# Binder substitutions against a DUF2249 domain-containing protein

The target is a DUF2249 domain-containing protein from Campylobacterota.

Target sequence, possibly a single domain: MKRELLDARRMEHPEPLEKAIAILRELERGQYLYMLHRKEPVPLLALAKEHRLNHLSRCSEEGVWHILITPDNSADLEKLLDPELDRALVAAESLS

Starting minibinder sequence: GKEEKEFEKVKKEIYELMKKIYGDKLSDKEIEEILERIVKIVYKNASPPSQVKILKAYYEYLKR

The two are predicted to dock like this:
């Protein structure tokens, strides 16, 4: 499956939701949204449930929320979860 | 109806919460514009029976 990455960790509301919805509108079968966020995106998850989209959310050990959403209801999102992605991106872009 | 009343109640609660969070940095007009962006997303992407539920979810998101 093709990953559409949205790193929303530095975005201010309501941009994370706006950007996620824009991506979801354009997703095709065989694609999924992979979102990184500082907070559990409750309104986005509620919208995914409303539209019966396959979704998974998981908080990493670093406290980063990983959110996967796809129109492909047969996809195994657990297999697509990449727990190291937030750490890999932080290491590459470390500014703290 | 009851759904419309509840929607307006939650919208007002979000506005007041944003004033508490951002009132020293954003004007009332800027806060209103952000609220309208939130409302638009909910309106376009949730069915009428679910719109209140989604707006409440946004309130909880802001609270945290």
């Amino acid at each position: 499956m093709k990953r559409e990455l949205l790193d929303a960790r530095r975005m201010e509301h309501p941009e994370p939701l706006e950007k996620a919805i824009a991506i979801l509108r354009e997703l095709e079968r065989g694609q999924y949204l992979y979102m990184l966020h500082r907070k559990e995106p409750v309104p986005l998850l509620a919208l995914a449930k409303e539209h019966r989209l396959n979704h998974l959310s998981r908080c990493s050990e670093e406290g980063v929320w990983h959110i996967l959403i796809t129109p492909d209801n047969s996809a195994d999102l657990e297999k697509l979860l990449d727990p190291e992605l937030d750490r890999a991106l932080v290491a590459a872009e470390s500014l703290s | 109806g009851k759904e419309e009343k509840e929607f307006e109640k939650v919208k007002k609660e979000i506005y007041e919460l944003m004033k508490k969070i951002y009132g020293d940095k954003l004007s009332d007009k800027e806060i209103e514009e952000i609220l309208e962006r939130i409302v638009k997303i909910v309106y376009k992407n949730a069915s009428p029976p679910s719109q209140v539920k989604i707006l409440k979810a946004y309130y909880e998101y802001l609270k945290r």

All structures and binding effects described here are computed predictions, not measurements.

## 1. p.Lys44Glu

Binder Lys44, in helix 2, sits near the like-charged target Arg25. What does p.Lys44Glu do?

Computed binding goes down, so the starting design remains the parent sequence, the best design so far. No reliable pose emerges, and the contacts do not explain why removing an apparent repulsion hurts.

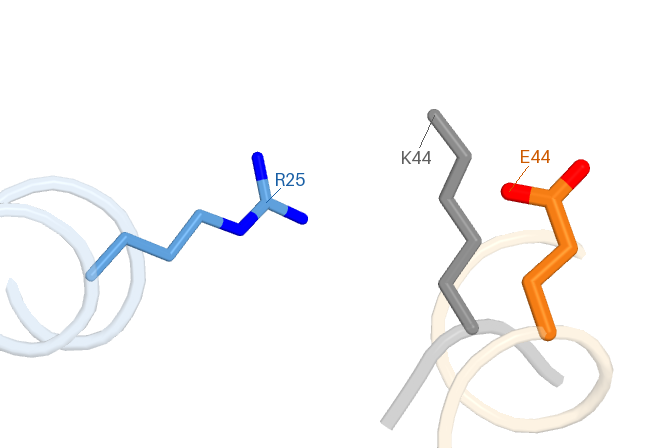
The p.Lys44Glu variant is overlaid on the parent's pose near Arg25, with the old side chain gray, the new one orange and target residues blue. Dashes in these pictures mark polar contacts in a single prediction; the discussion ignores those that don't recur across predictions.

## 2. p.Tyr58Leu

In helix 3, binder Tyr58 hydrogen-bonds to target His13 and rests against target Pro43. How does p.Tyr58Leu fare?

It is predicted to destabilize the complex, and its placement is uncertain. Leucine lacks both the ring and the hydroxyl, and either loss could matter.

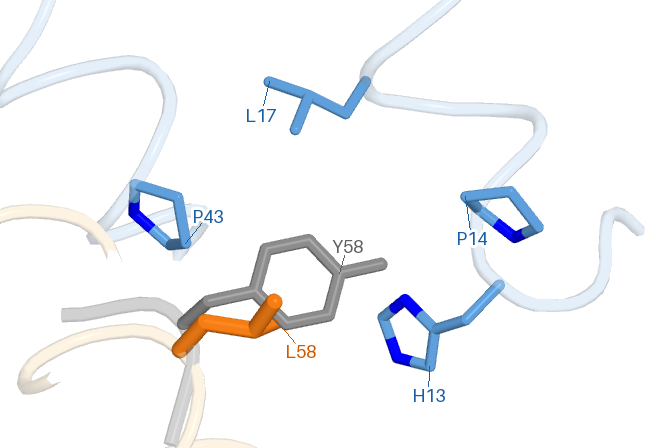
The p.Tyr58Leu site is shown with target His13, Pro14, Leu17 and Pro43.

## 3. p.Tyr58Phe

What if p.Tyr58Phe keeps the binder ring that meets target Pro43 but removes the hydroxyl?

The predicted effect is negative, with no dependable pose. A ring alone seems insufficient, which points to the hydrogen bond with target His13.

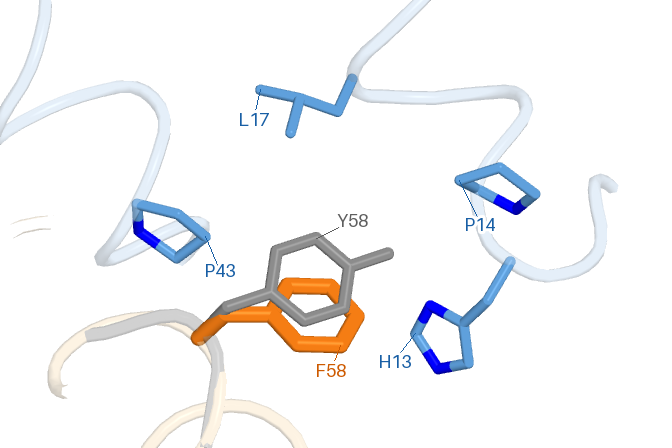
Target His13, Pro14, Leu17 and Pro43 surround p.Tyr58Phe.

## 4. p.Ser50Arg/p.Leu62Gln

Along helix 3, binder Ser50 hydrogen-bonds to target Glu50, and binder Leu62 lies against target His13. What follows from p.Ser50Arg/p.Leu62Gln?

Computed binding goes down, and the new contacts are unresolved. Arginine may be too long to replace serine, or glutamine may cover the histidine less well.

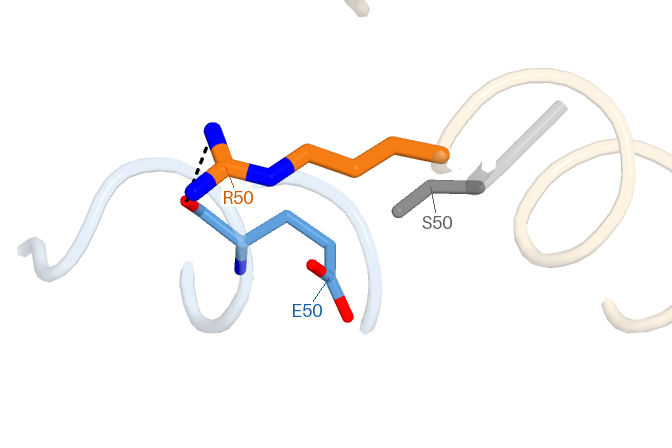
The p.Ser50Arg substitution appears beside target Glu50.

## 5. p.Tyr58Ile

How does p.Tyr58Ile, a branched replacement for the binder tyrosine touching target His13 and Pro43, affect the complex?

It is predicted to destabilize it, leaving no trustworthy pose. Like leucine and phenylalanine, isoleucine cannot supply the side-chain hydrogen bond, a plausible common cause.

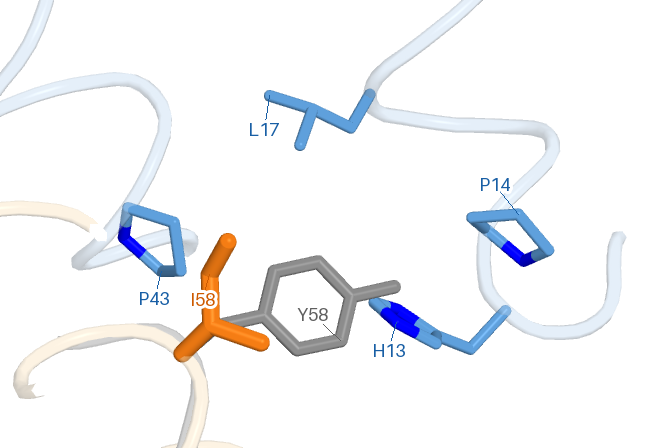
The p.Tyr58Ile site is drawn with target His13, Pro14, Leu17 and Pro43.

## 6. p.Ala46Asp

Binder Ala46, in the loop between helices 2 and 3, only grazes target Leu47 and Glu50. What is the effect of p.Ala46Asp?

Computed binding goes down sharply. The binder cannot be placed reliably, but a carboxylate would probably be unwelcome beside a nonpolar leucine and an acidic glutamate.

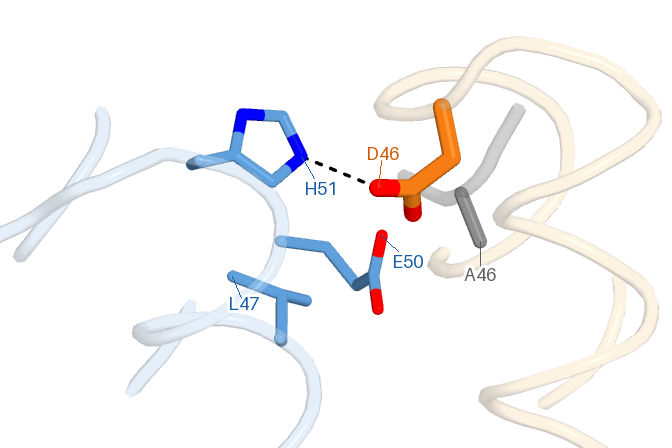
Target Leu47, Glu50 and His51 are shown near p.Ala46Asp.

## 7. p.Ile38His

Binder Ile38, in helix 2, presses against target Pro14. How does p.Ile38His compare?

The predicted effect is strongly negative, and the pose is uncertain. Polar histidine likely suits the proline's hydrocarbon ring less well than isoleucine does.

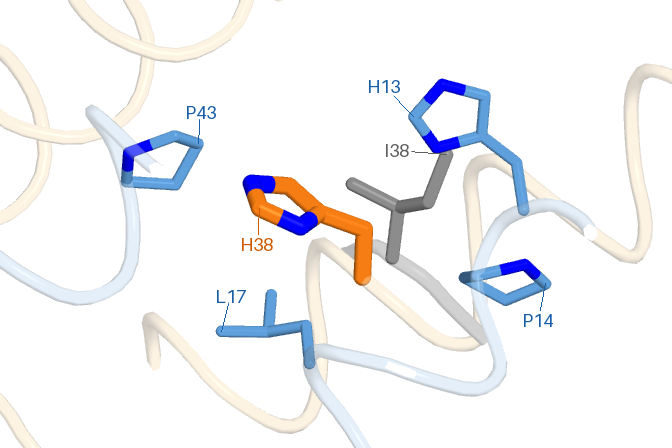
The p.Ile38His site appears with target His13, Pro14, Leu17 and Pro43.

## 8. p.Ile38Leu/p.Asn45His

Binder Ile38 touches target Pro14, while binder Asn45, ending helix 2, makes a backbone hydrogen bond to target His51. What does p.Ile38Leu/p.Asn45His do?

The pair is predicted to destabilize the complex greatly, with no clear arrangement. Altered branching or the bulkier histidine could spoil the fit, but neither is tested alone.

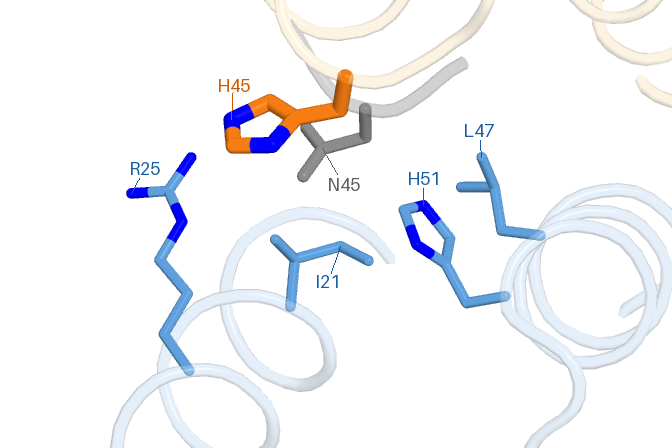
The p.Asn45His substitution is overlaid on the parent's pose near target Ile21, Arg25, Leu47 and His51.

## 9. p.Ile54Lys

In helix 3, binder Ile54 nestles against target Ala46 and Leu47. What happens with p.Ile54Lys?

Computed binding goes down steeply, and no credible pose remains. Burying a charge against this nonpolar patch is probably costly.

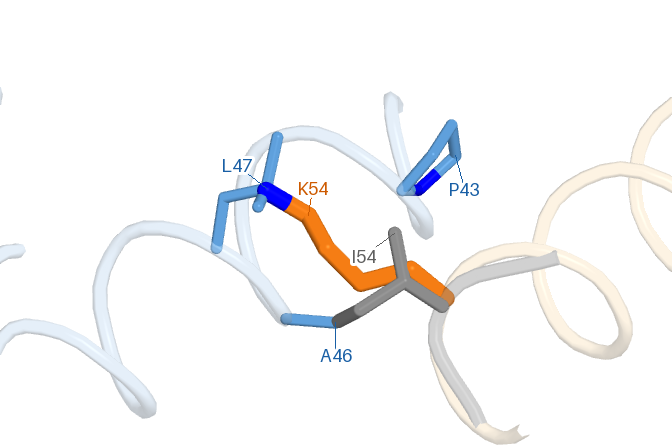
The p.Ile54Lys variant is laid onto the parent's pose beside target Pro43, Ala46 and Leu47.

## 10. p.Arg37Ala/p.Tyr58Ile

Binder Arg37, in helix 2, touches target Pro14 and forms a salt bridge with target Glu18. Binder Tyr58 engages target His13 and Pro43. How does p.Arg37Ala/p.Tyr58Ile fare?

The predicted effect is strongly negative, with the contacts unresolved. The drop is larger than for p.Tyr58Ile alone, suggesting that the arginine contributes too.

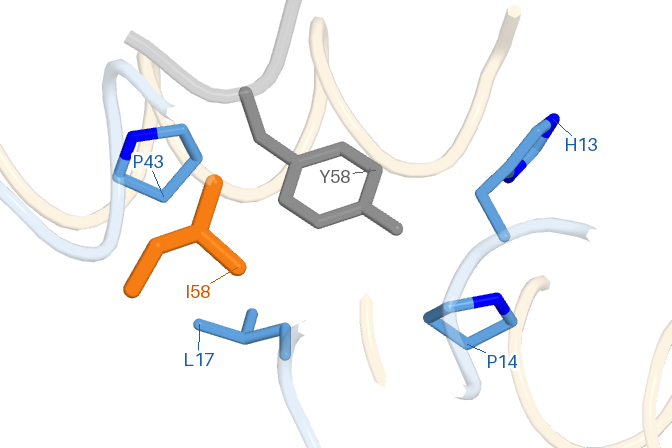
This variant's p.Tyr58Ile is shown with target His13, Pro14, Leu17 and Pro43.

## 11. p.Tyr61Thr

Binder Tyr61, late in helix 3, touches target His37, Lys39, Pro41 and Pro43, with a hydrogen bond to that histidine and a backbone one to the lysine. What does p.Tyr61Thr do?

Computed binding goes up, and the variant becomes the parent sequence. Threonine keeps only the backbone bond. Binder Arg37 gains packing against target Glu18, while binder Tyr22, Ile54 and Ala57 each lose some packing. These contacts do not explain the gain.

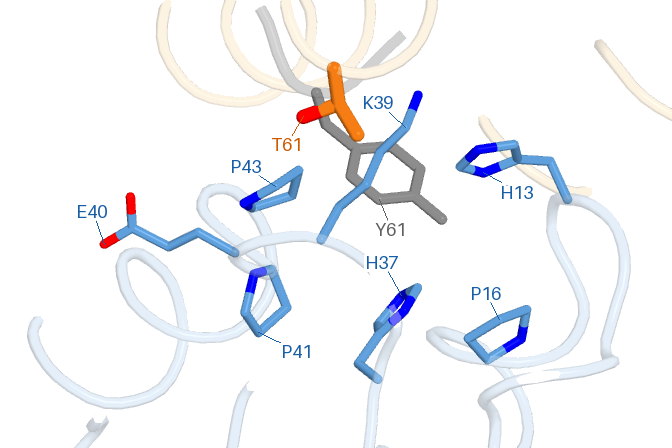
The p.Tyr61Thr site is drawn with target residues including His37, Lys39, Pro41 and Pro43.

## 12. p.Arg64Gln

In the new parent sequence, the binder's terminal Arg64 merely brushes target Lys39. What is the effect of p.Arg64Gln?

It is predicted to stabilize the complex greatly and is carried forward. Glutamine lies against target Lys39 and Glu40 and hydrogen-bonds to the latter's backbone. Binder Ile54 and Ala57 regain their lost packing, and binder Asn45 reaches target Ile21. A neutral amide probably settles beside the lysine more easily than another positive charge.

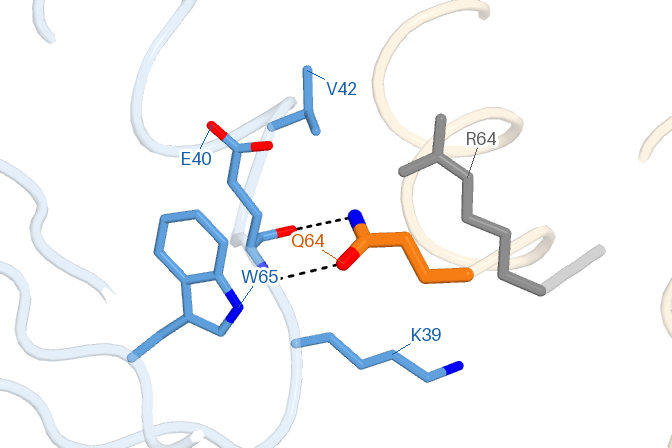
Target Lys39, Glu40, Val42 and Trp65 are shown around p.Arg64Gln.

## 13. p.Ile54Lys

With Thr61 and Gln64 in the binder, its Ile54 contacts target Ala46 and Leu47. How does p.Ile54Lys fare in this background?

Computed binding again goes down sharply, without a reliable pose. The repeat supports the inference that this patch needs a nonpolar partner.

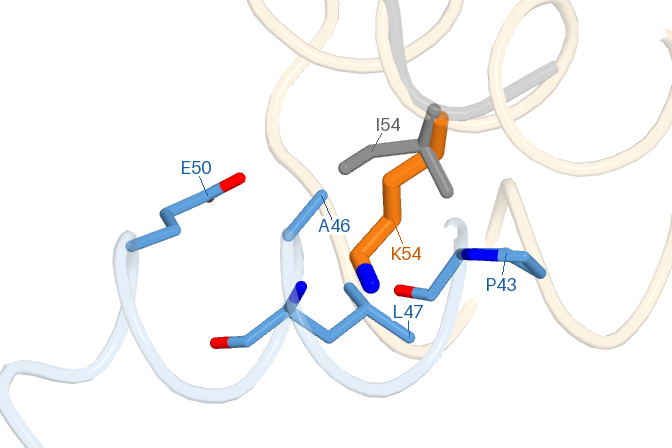
The p.Ile54Lys variant is overlaid on the parent's pose near target Pro43, Ala46, Leu47 and Glu50.

## 14. p.Arg37Val

Binder Arg37 still touches target Pro14 and pairs with target Glu18. What follows from p.Arg37Val?

The predicted effect is negative. Valine keeps the proline contact, and binder Tyr22 and Ile34 now meet target His13, but the salt bridge disappears. That loss is a likely cause, consistent with the earlier alanine variant.

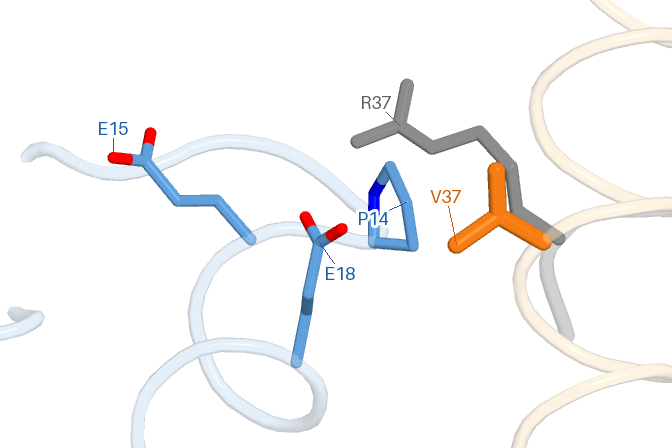
The p.Arg37Val site appears with target Pro14, Glu15 and Glu18.

## 15. p.Ala57Ile

Binder Ala57, in helix 3, sits against target Val42 and Pro43. What does p.Ala57Ile do?

It is predicted to destabilize the complex severely. Isoleucine touches the same residues, but despite some gains elsewhere, binder Asn45 loses target Ile21 and Leu47, and binder Ile54 loses target Ala46. The extra bulk may wedge the surfaces apart.

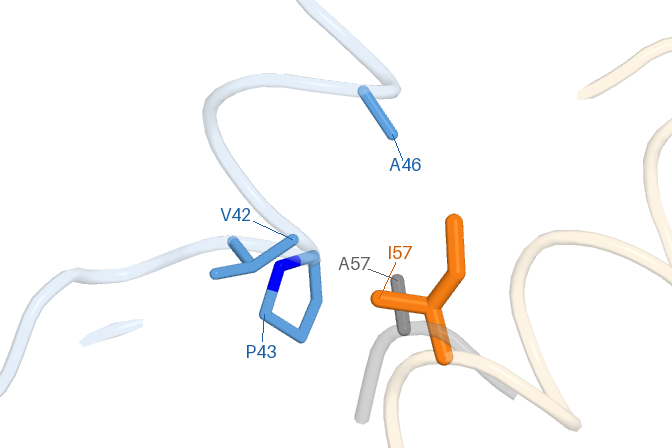
Target Val42, Pro43 and Ala46 are drawn beside p.Ala57Ile.

## 16. p.Thr61Tyr/p.Leu62Ala

Binder Thr61 now touches target Lys39 and hydrogen-bonds to the backbone of target Glu40 and Val42. Binder Leu62 rests on target His13. How does p.Thr61Tyr/p.Leu62Ala compare?

Computed binding goes up, and both substitutions enter the parent sequence. Tyrosine spreads across target His13, His37 and Lys39 through Pro43, hydrogen-bonding to His37, while alanine makes only glancing contact. Binder Met18 gains target His13, binder Tyr22 hydrogen-bonds to target Glu12, and binder Ile34 loses target Pro14.

Since removing this tyrosine was favorable earlier, its value may depend on a smaller neighbor or on binder Gln64. Neither substitution can take the credit alone.

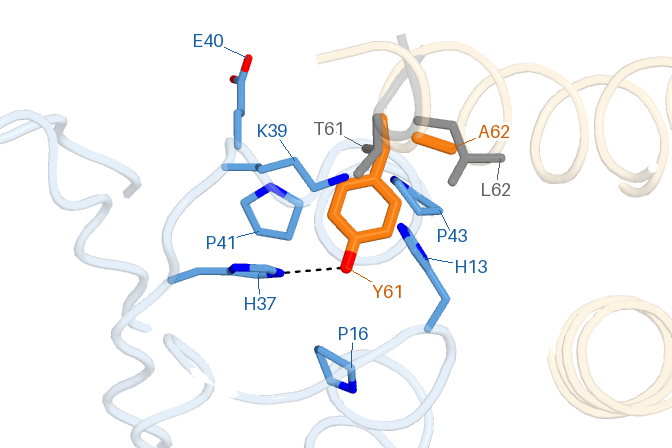
The p.Thr61Tyr/p.Leu62Ala pair is shown with target residues including His13, His37, Lys39 and Pro43.

## 17. p.Met18Leu/p.Ala62Met

Binder Met18, in helix 1, leans on target His13, while binder Ala62 skims target His13 and Lys39. What happens with p.Met18Leu/p.Ala62Met?

The predicted effect is strongly negative. Binder Met62 now lies against target His13, binder Leu18 has no lasting target contact, and binder Tyr22 loses its hydrogen bonds to target Glu12 and the His13 backbone. The new methionine may crowd helix 1 away, though the leucine could also contribute.

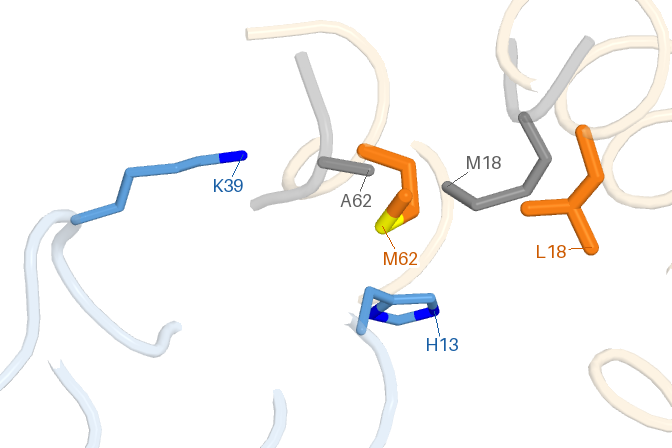
Target His13 and Lys39 appear with p.Met18Leu/p.Ala62Met.

## 18. p.Met18Leu/p.Tyr43Leu

Binder Met18 touches target His13, whereas binder Tyr43, in helix 2, has no consistent target contact. What does p.Met18Leu/p.Tyr43Leu do?

Computed binding is essentially unchanged, so the parent sequence stays. Binder Leu18 keeps the histidine contact, and binder Leu43 remains uninvolved. Leu18 is tolerated here, suggesting that the previous drop involves Met62, alone or in combination.

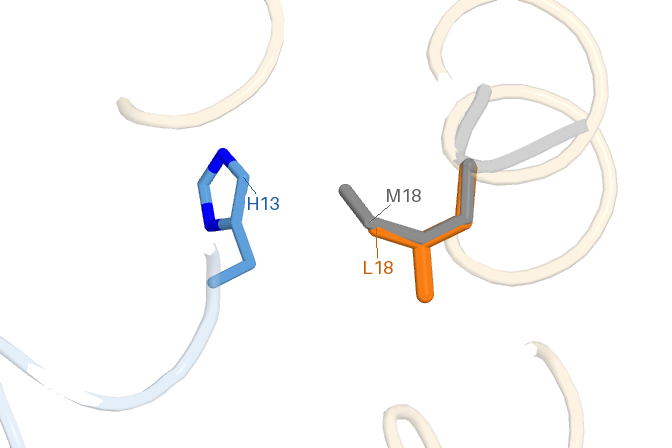
The p.Met18Leu substitution is shown beside target His13.

## What the predictions favor

The best design is variant 16, which differs from the start by p.Leu62Ala/p.Arg64Gln and has far better predicted binding.

Final sequence: GKEEKEFEKVKKEIYELMKKIYGDKLSDKEIEEILERIVKIVYKNASPPSQVKILKAYYEYAKQ

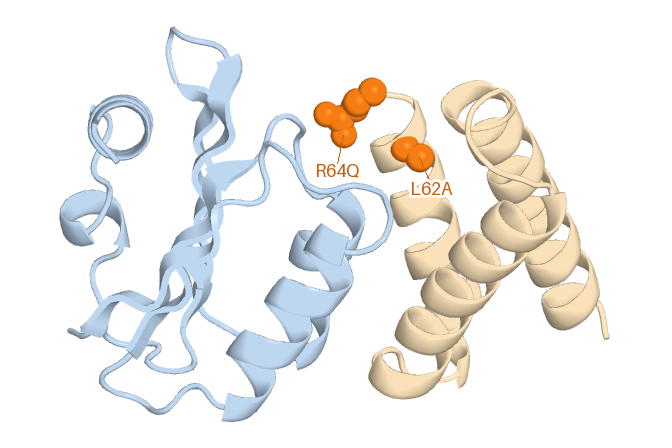
The final complex shows the target in pale blue and the binder in pale orange, with side chains that differ from the start as orange spheres.

The predictions favor a close nonpolar fit, with binder Ile38 on target Pro14, binder Ile54 on target Ala46 and Leu47, and a small binder Ala57 against target Val42 and Pro43. Binder Ile41 also covers target Leu17, though it is untested.

Among polar contacts, they favor binder Tyr58 hydrogen-bonding to target His13, binder Arg37 pairing with target Glu18, and a neutral binder Gln64 reaching the backbone of target Glu40. Binder Tyr22, Asn45, Ser47 and Ser50 add hydrogen bonds whose separate worth is unknown. Binder Tyr61 appears to suit the surface around target His37 when accompanied by binder Ala62 and Gln64.

On the binder, the predictions argue against aspartate at 46, lysine at 54, histidine at 38, added bulk at 57 and probably 62, and losing either the Tyr58 hydroxyl or the Arg37 charge.